Tuning a nanobody against a helical site on a DUF433 protein

A surface that mixes exposed hydrocarbon with charged side chains sets a binder two tasks: to cover the greasy parts closely, and to offer partners to any polar groups it pulls out of water. The mostly helical site considered here is such a surface. It belongs to a DUF433 domain-containing protein from Candidatus Sulfopaludibacter sp. SbA4, and the sequence may be just one domain of that protein. Every structure, and every gain, loss or lack of change described, is a computed estimate rather than a measurement.

Target sequence: MIEMPTDPCIEIRNQGYYLAGSRISLDSVAYALKRGQTVEEILEDFPVIENRQRLEGAIAFIQAHPVEVDAYLAEQAERYEELRKQNPPSPELLERIRRYRESKGLKSA

Starting nanobody (VHH): QVQLQESGGGLVQPGGSLRLSCAASGTGGFSFFVGWYRQAPGKERELVASISTTGSADYAESVEGRFTISRDNVKNTLYLQMNSLKPEDTAMYYCRDLISGSWGQGTQVTVSS

Predicted complex (target, then binder):
Amino acid sequence: MIEMPTDPCIEIRNQGYYLAGSRISLDSVAYALKRGQTVEEILEDFPVIENRQRLEGAIAFIQAHPVEVDAYLAEQAERYEELRKQNPPSPELLERIRRYRESKGLKSA
Amino acid sequence: QVQLQESGGGLVQPGGSLRLSCAASGTGGFSFFVGWYRQAPGKERELVASISTTGSADYAESVEGRFTISRDNVKNTLYLQMNSLKPEDTAMYYCRDLISGSWGQGTQVTVSS
């Protein structure tokens, strides 16, 4: 796991980084921003964040440590993909996901 | 406040290519995430591609494999290379700083025979 600088807004748990005092991962916040969500939209989607200041602290951390955050997100994406390969969905589930994505025009990176 | 200015739009035939640019000026340049949106007549703006400070990119399904987003952090410039253009790519294209929410003024791309 990539080690990042310490910050009062961020905690390490179970080989991942989280917003301090919450169950919201740094990954979730970063990817919401990458999809173009505003702070207000993120707070609506993740009400356990409780307040804007906590979210803004996490965003400031992301902007302050761009190389470390990008490396961490890449490492987490690889780890998630490896776990998927070890526990693959059934062929029936994969076909339902494919049909759903075709109906919505979605494609994940 | 960052100020954003797009350029590079134009009229092109199906199958053609264009390269869009977006120059950022003002305090600090682009933030961690920046992206390109487009808006066709009568539709809402949609995110086409986004990219992080170190080059990690995501694409809408409709453009993956045909469009490439890139950024130059020294020049504070965002690019969108558009290949294999189709009539459905016709839209006003906007760059956006995804953290601050700042928008550019847009550049028109028209794909027509």
């Amino acid at each position: 796991m990539i080690e990042m600088p310490t910050d009062p807004c961020i905690e390490i748990r179970n080989q991942g980084y989280y917003l301090a005092g919450s169950r919201i991962s740094l990954d979730s916040v970063a990817y919401a921003l990458k999809r173009g969500q505003t702070v207000e939209e993120i707070l609506e989607d993740f009400p356990v964040i409780e307040n804007r200041q906590r979210l803004e602290g996490a965003i400031a951390f992301i902007q302050a440590h761009p190389v470390e955050v990008d490396a961490y997100l890449a490492e987490q994406a690889e780890r998630y993909e490896e776990l998927r390969k070890q526990n693959p969905p059934s062929p029936e589930l994969l076909e339902r996901i494919r049909r759903y994505r075709e109906s919505k025009g979605l494609k994940s990176a | 406040q960052v100020q954003l200015q797009e350029s590079g739009g134009g009229l092109v035939q199906p199958g053609g290519s264009l390269r869009l640019s977006c120059a950022a000026s003002g305090t600090g340049g682009f933030s961690f995430f920046v992206g390109w949106y487009r808006q066709a007549p009568g539709k809402e703006r949609e995110l086409v591609a986004s990219i992080s400070t170190t080059g990690s990119a995501d694409y809408a399904e409709s453009v993956e494999g045909r469009f490439t987003i890139s950024r130059d952090n020294v020049k504070n410039t965002l690019y969108l290379q558009m290949n294999s253009l189709k009539p459905e790519d016709t839209a006003m294209y906007y760059c956006r700083d995804l953290i601050s929410g700042s928008w550019g003024q847009g550049t028109q791309v028209t794909v027509s025979s």

Numbering is sequential along each chain, not by an antibody scheme. At the start, the binder's CDR1 and CDR3 supply mostly nonpolar contacts and its CDR2 mostly polar ones. All mutations are in the binder, and each design is built on and compared with the reference, the best design so far.

F33A cuts back a CDR1 ring that rests on target Ala30, Leu33 and Lys34. The design ranks far lower, and no reliable bound arrangement emerges. A methyl group probably cannot cover the nonpolar surface that the ring spans.

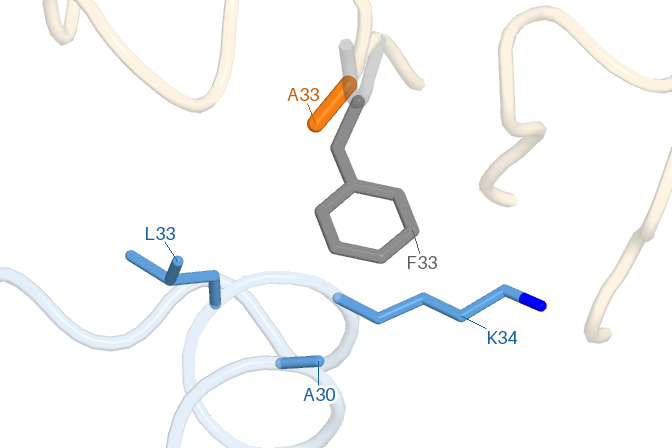
F33A overlaid on the reference pose near target Ala30, Leu33 and Lys34, with the old side chain gray, the new one orange and target residues blue. Only one of the repeated predictions is pictured each time, with dashes for its possible hydrogen bonds; some don't hold up in repeat predictions, and the text doesn't count them.

Next door, F32E replaces the ring lying against target Ile62, Pro66, Val69 and Asp70. Predicted binding is much worse, and the binder's placement becomes uncertain. A carboxylate here would likely lose water among nonpolar groups while facing the like charge of Asp70.

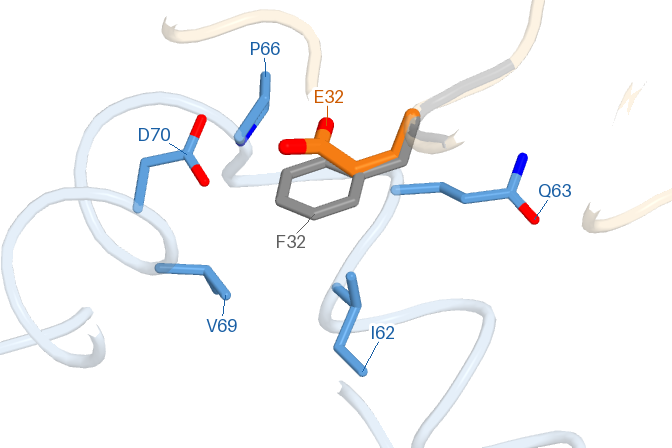
F32E overlaid on the reference pose, with target Ile62, Gln63, Pro66, Val69 and Asp70.

S52G/I99V removes a CDR2 hydroxyl that hydrogen-bonds to target Asp70 and shortens a CDR3 side chain touching target Leu33, Ile59 and Gln63. The modelled interface deteriorates sharply, leaving no dependable pose. The missing hydrogen bond, the shorter reach or both could be responsible.

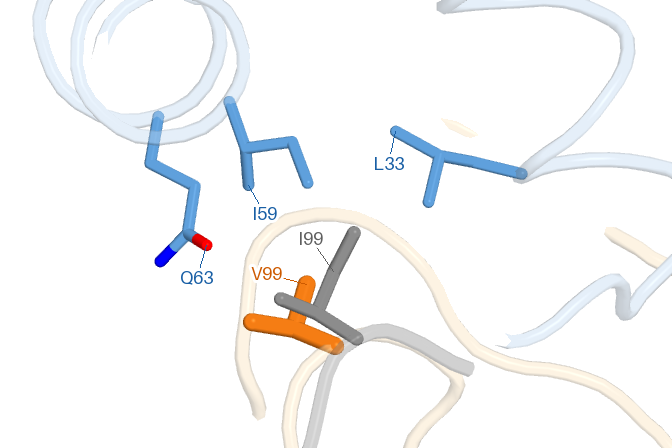
I99V overlaid on the reference pose, with target Leu33, Ile59 and Gln63.

F32V/A57Y puts a short, branched residue on the target's Ile62, Pro66, Val69 and Asp70 patch, and enlarges a CDR2 alanine that only grazes target Lys34. This design ranks lower and has no well-defined pose. Valine may be too short for the patch, though the added tyrosine could also be the cause.

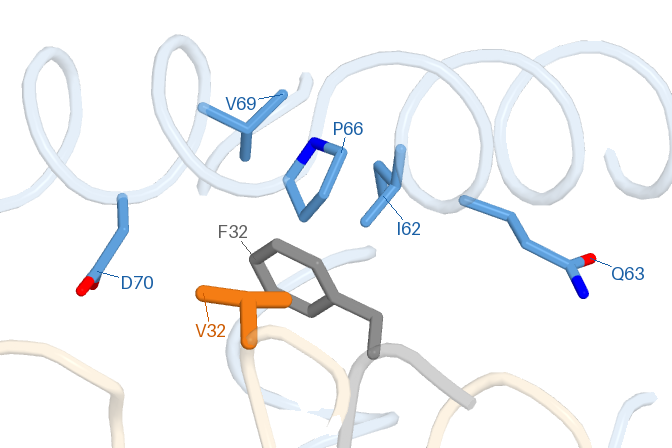
F32V with target Ile62, Gln63, Pro66, Val69 and Asp70.

D58N neutralizes a CDR2 aspartate that lies against target Lys34 and forms a salt bridge with it. The mutation is predicted to weaken binding greatly, and the docking is unresolved. Asparagine has nearly the same shape, so the likely problem is losing the charge pair with nothing to compensate.

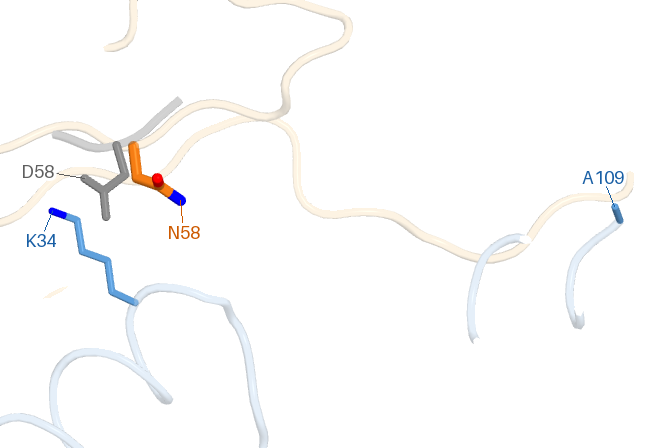
D58N with target Lys34 and Ala109.

F32M exchanges the ring on target Ile62, Pro66, Val69 and Asp70 for a flexible thioether chain. The design ranks higher and becomes the reference. Met32 keeps the last three contacts, while binder Thr53 leaves target Pro66 and binder Asp58 retains its salt bridge without packing on target Lys34. The contacts do not explain the gain; perhaps a long, pliable nonpolar chain follows the helix surface more easily.

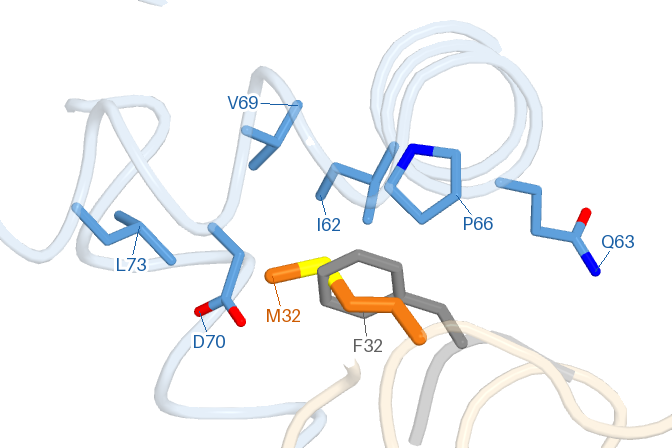
F32M with target Ile62, Gln63, Pro66, Val69, Asp70 and Leu73.

S52H/R96L changes two hydrogen-bonding residues: binder Ser52 meets target Asp70, and Arg96 in CDR3 meets the backbone of target Gly36. The pair is predicted to bind far worse, with no convincing placement. Histidine may crowd the serine's position, and leucine has no side-chain donor, but their effects cannot be separated.

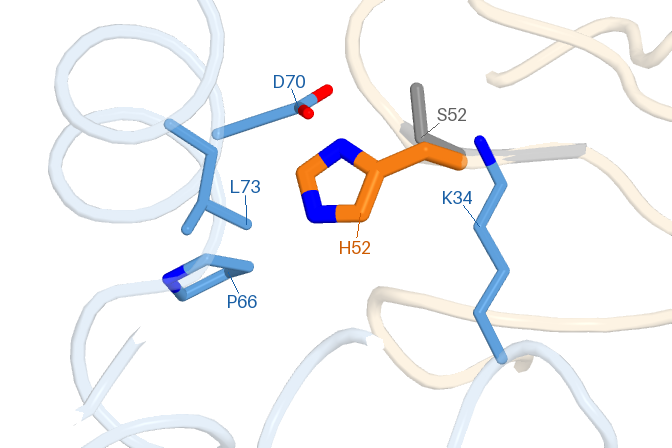
S52H overlaid on the reference pose, with target Lys34, Pro66, Asp70 and Leu73.

S50N enlarges a CDR2 serine that hydrogen-bonds to the backbone of target Lys34. The ranking is essentially unchanged, so the reference stays. Asn50 preserves that bond and adds packing on Lys34, while binder Phe33 loses touch with target Leu33. A small amide seems able to do the hydroxyl's job, with gain and loss roughly cancelling.

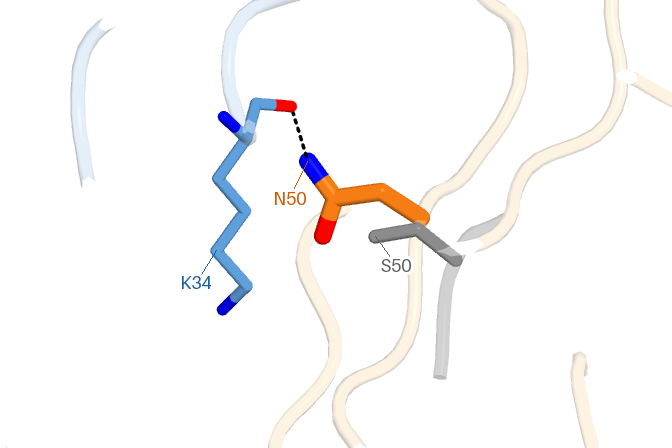
S50N with target Lys34.

S52Y moves the hydroxyl that bonds to target Asp70 onto the end of an aromatic ring. The design falls far lower in rank, and its position on the target cannot be trusted. Having a hydroxyl is apparently not enough; it probably has to sit close to the binder's backbone.

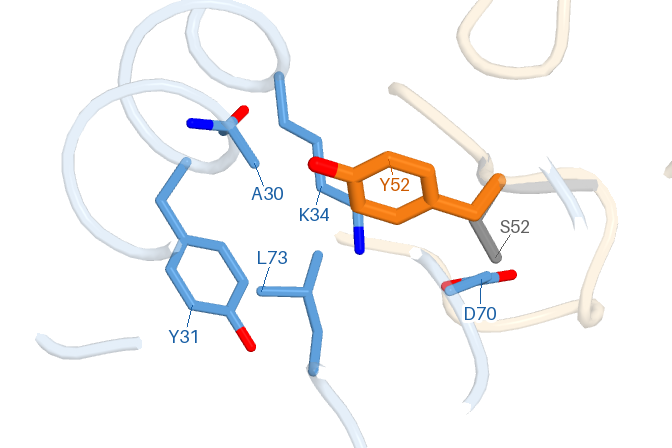
S52Y overlaid on the reference pose, with target Ala30, Tyr31, Lys34, Asp70 and Leu73.

M32Q/D58Y swaps the methionine on target Pro66, Val69 and Asp70 for an amide, and the salt-bridge partner of target Lys34 for a ring. Binding is predicted to be worse, and no clear pose is found. Glutamine has about methionine's length but may be too polar for the patch, and tyrosine may not repay the lost charge pair.

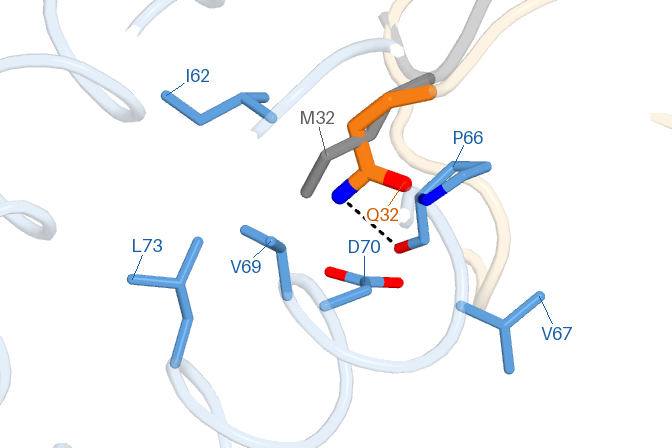
M32Q with target Ile62, Pro66, Val67, Val69, Asp70 and Leu73.

D58G deletes the side chain paired with target Lys34 altogether. The modelled interface deteriorates severely, and the binder finds no settled position. As with asparagine, the salt bridge presumably goes without any useful replacement, and glycine may also loosen the backbone.

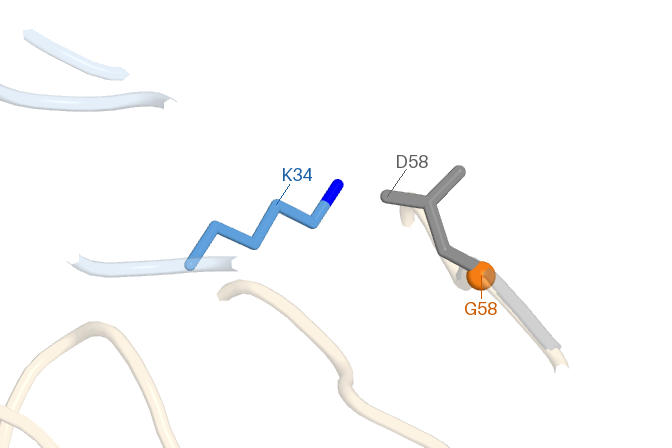
D58G overlaid on the reference pose, with target Lys34.

S52D places an acid where the serine hydrogen-bonds to target Asp70. Predicted binding weakens greatly, again without a credible pose. The likely reason is that a donor has become a second carboxylate, which would repel its former partner.

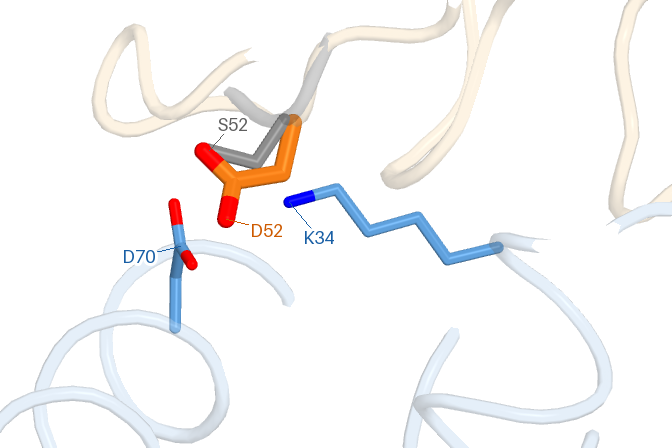
S52D overlaid on the reference pose, with target Lys34 and Asp70.

S50Y introduces a ring at the serine bonded to the backbone of target Lys34. It ranks much lower, and how it would dock is unclear. Since asparagine is tolerated, the space probably admits a small polar group but not one this bulky.

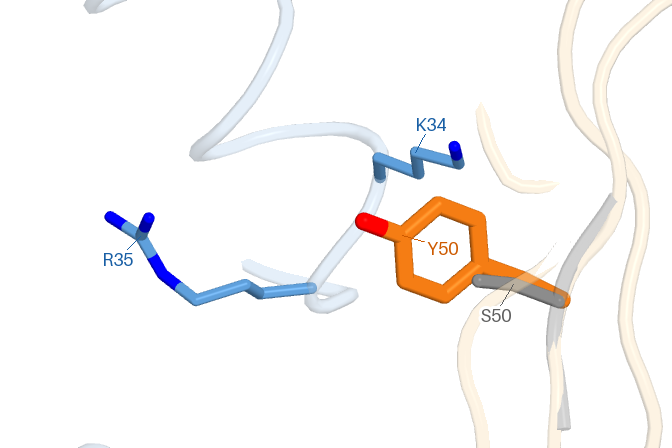
S50Y overlaid on the reference pose, with target Lys34 and Arg35.

F33Y/D58L adds a hydroxyl to the ring on target Ala30, Leu33 and Lys34, and replaces the aspartate paired with Lys34 by leucine. The modelled interface improves, and both mutations enter the reference. Tyr33 keeps the ring's three contacts, and Leu58 lies against target Lys34 and Arg35. Elsewhere, binder Met32 gains a backbone hydrogen bond to target Gln63, and binder Thr53 and Thr54 touch target Pro66 and Val67, respectively. The salt bridge is therefore dispensable in this combination. Leucine may compensate by covering the hydrocarbon stems of the basic residues, as asparagine and glycine could not, but neither mutation can be credited alone.

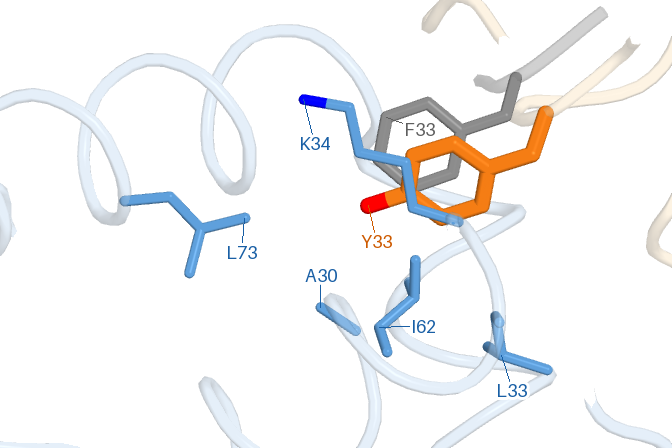
F33Y with target Ala30, Leu33, Lys34, Ile62 and Leu73.

S31G/T54G removes two side chains. Ser31 in CDR1 merely brushes target Gln63, whereas Thr54 in CDR2 touches target Val67 and Asp70 and hydrogen-bonds to Asp70 through both side chain and backbone. The pair is predicted to strengthen binding and is carried forward. Gly31 makes no persistent contact, Gly54 keeps only the backbone bond, and binder Ile99 now packs against target Gln63. The contacts offer little explanation, although one or both glycines might let the loops settle more comfortably.

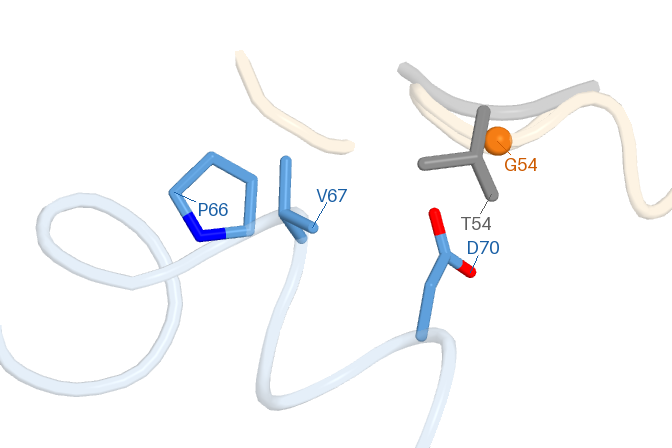
T54G with target Pro66, Val67 and Asp70.

Y33F/S52T takes the hydroxyl off the ring on target Ala30, Leu33 and Lys34, and adds a methyl to the serine bonded to target Asp70. The design ranks far below the reference and lacks a reliable pose. Phenylalanine serves in earlier references, so suspicion falls on crowding by threonine, though the tyrosine hydroxyl may matter in this background.

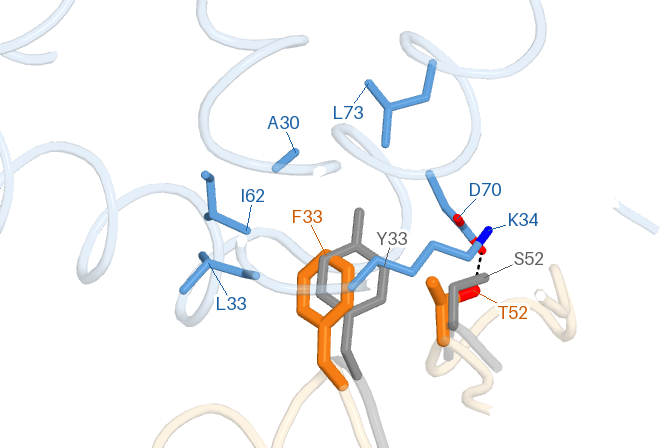
Y33F/S52T with target Ala30, Leu33, Lys34, Ile62, Asp70 and Leu73.

M32Y/Y33L shifts the aromatic ring along CDR1. In the reference, Met32 touches target Ile62, Pro66, Val69 and Asp70, and Tyr33 covers target Ala30, Leu33 and Lys34. The result is predicted to bind much worse. Tyr32 hydrogen-bonds to Asp70 and, through a backbone bond, to target Gln63, but loses Val69, while Leu33 of the binder misses Ala30. Binder Leu98 leaves target Gly36, and binder Tyr59 and Glu64 pick up Ala109 and Lys107 in the target's tail. The new contacts apparently do not offset poorer coverage of the helices, whichever mutation is responsible.

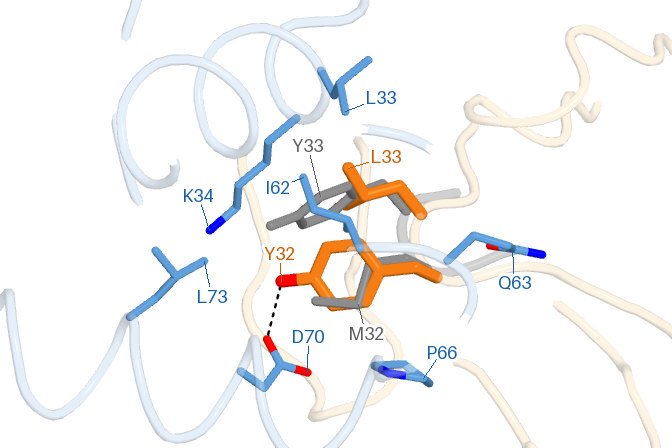
M32Y/Y33L with target Leu33, Lys34, Ile62, Gln63, Pro66, Asp70 and Leu73.

L98D puts a charge on a CDR3 residue that rests against Gly36 in a target loop. The modelled interface deteriorates markedly, and no trustworthy arrangement remains. Glycine offers no counter-charge, so aspartate would probably shed water for little return.

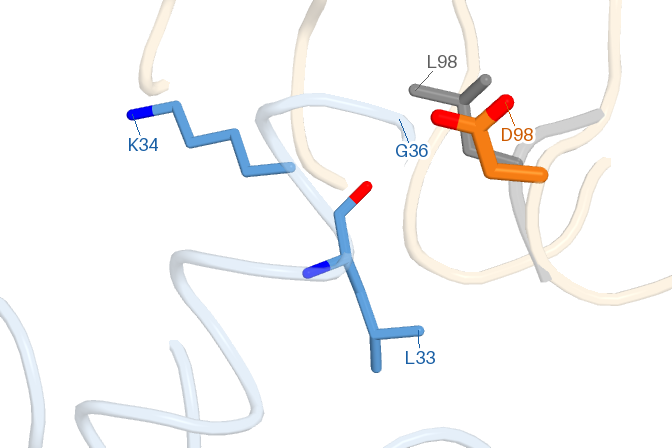
L98D overlaid on the reference pose, with target Leu33, Lys34 and Gly36.

The best design overall carries S31G/F32M/F33Y/T54G/D58L. It ranks far higher than the start, although its predicted interface is only moderately confident.

Final sequence: QVQLQESGGGLVQPGGSLRLSCAASGTGGFGMYVGWYRQAPGKERELVASISTGGSALYAESVEGRFTISRDNVKNTLYLQMNSLKPEDTAMYYCRDLISGSWGQGTQVTVSS

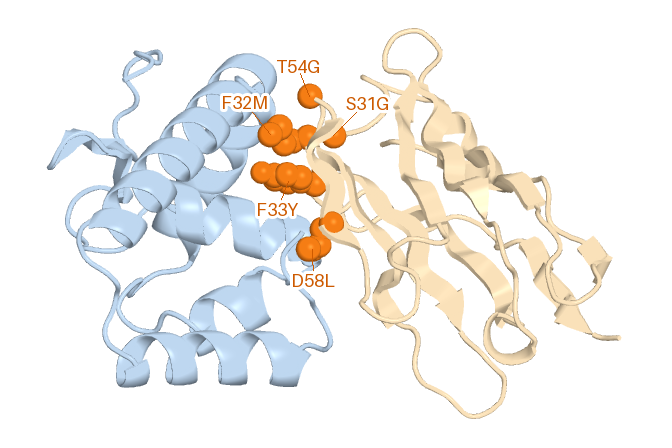
The whole final complex, with the target pale blue, the binder pale orange and side chains that differ from the start as orange spheres.

The predictions favor nonpolar cover from two neighboring CDR1 positions. Binder position 32 does best with a long, flexible methionine over target Ile62, Pro66, Val69 and Asp70, and position 33 with an aromatic ring over target Ala30, Leu33 and Lys34. At the edges, binder Leu47 meets target Arg35, Leu98 meets Gly36 and Ile99 meets Gln63.

Around target Lys34, they favor a small polar residue at binder position 50 for the backbone hydrogen bond, with Ser56 supplying another bond. Position 58 appears to need either an acid to pair with the lysine or, at least alongside Tyr33, a leucine to cover it and Arg35. Target Asp70 is best served by binder Ser52, which no tested design replaces without a large predicted loss, and by the backbone at position 54, where glycine suffices alongside Gly31. The predictions argue against acids at binder positions 32, 52 and 98, bulky rings at 50 and 52, alanine at 33, and asparagine or glycine at 58.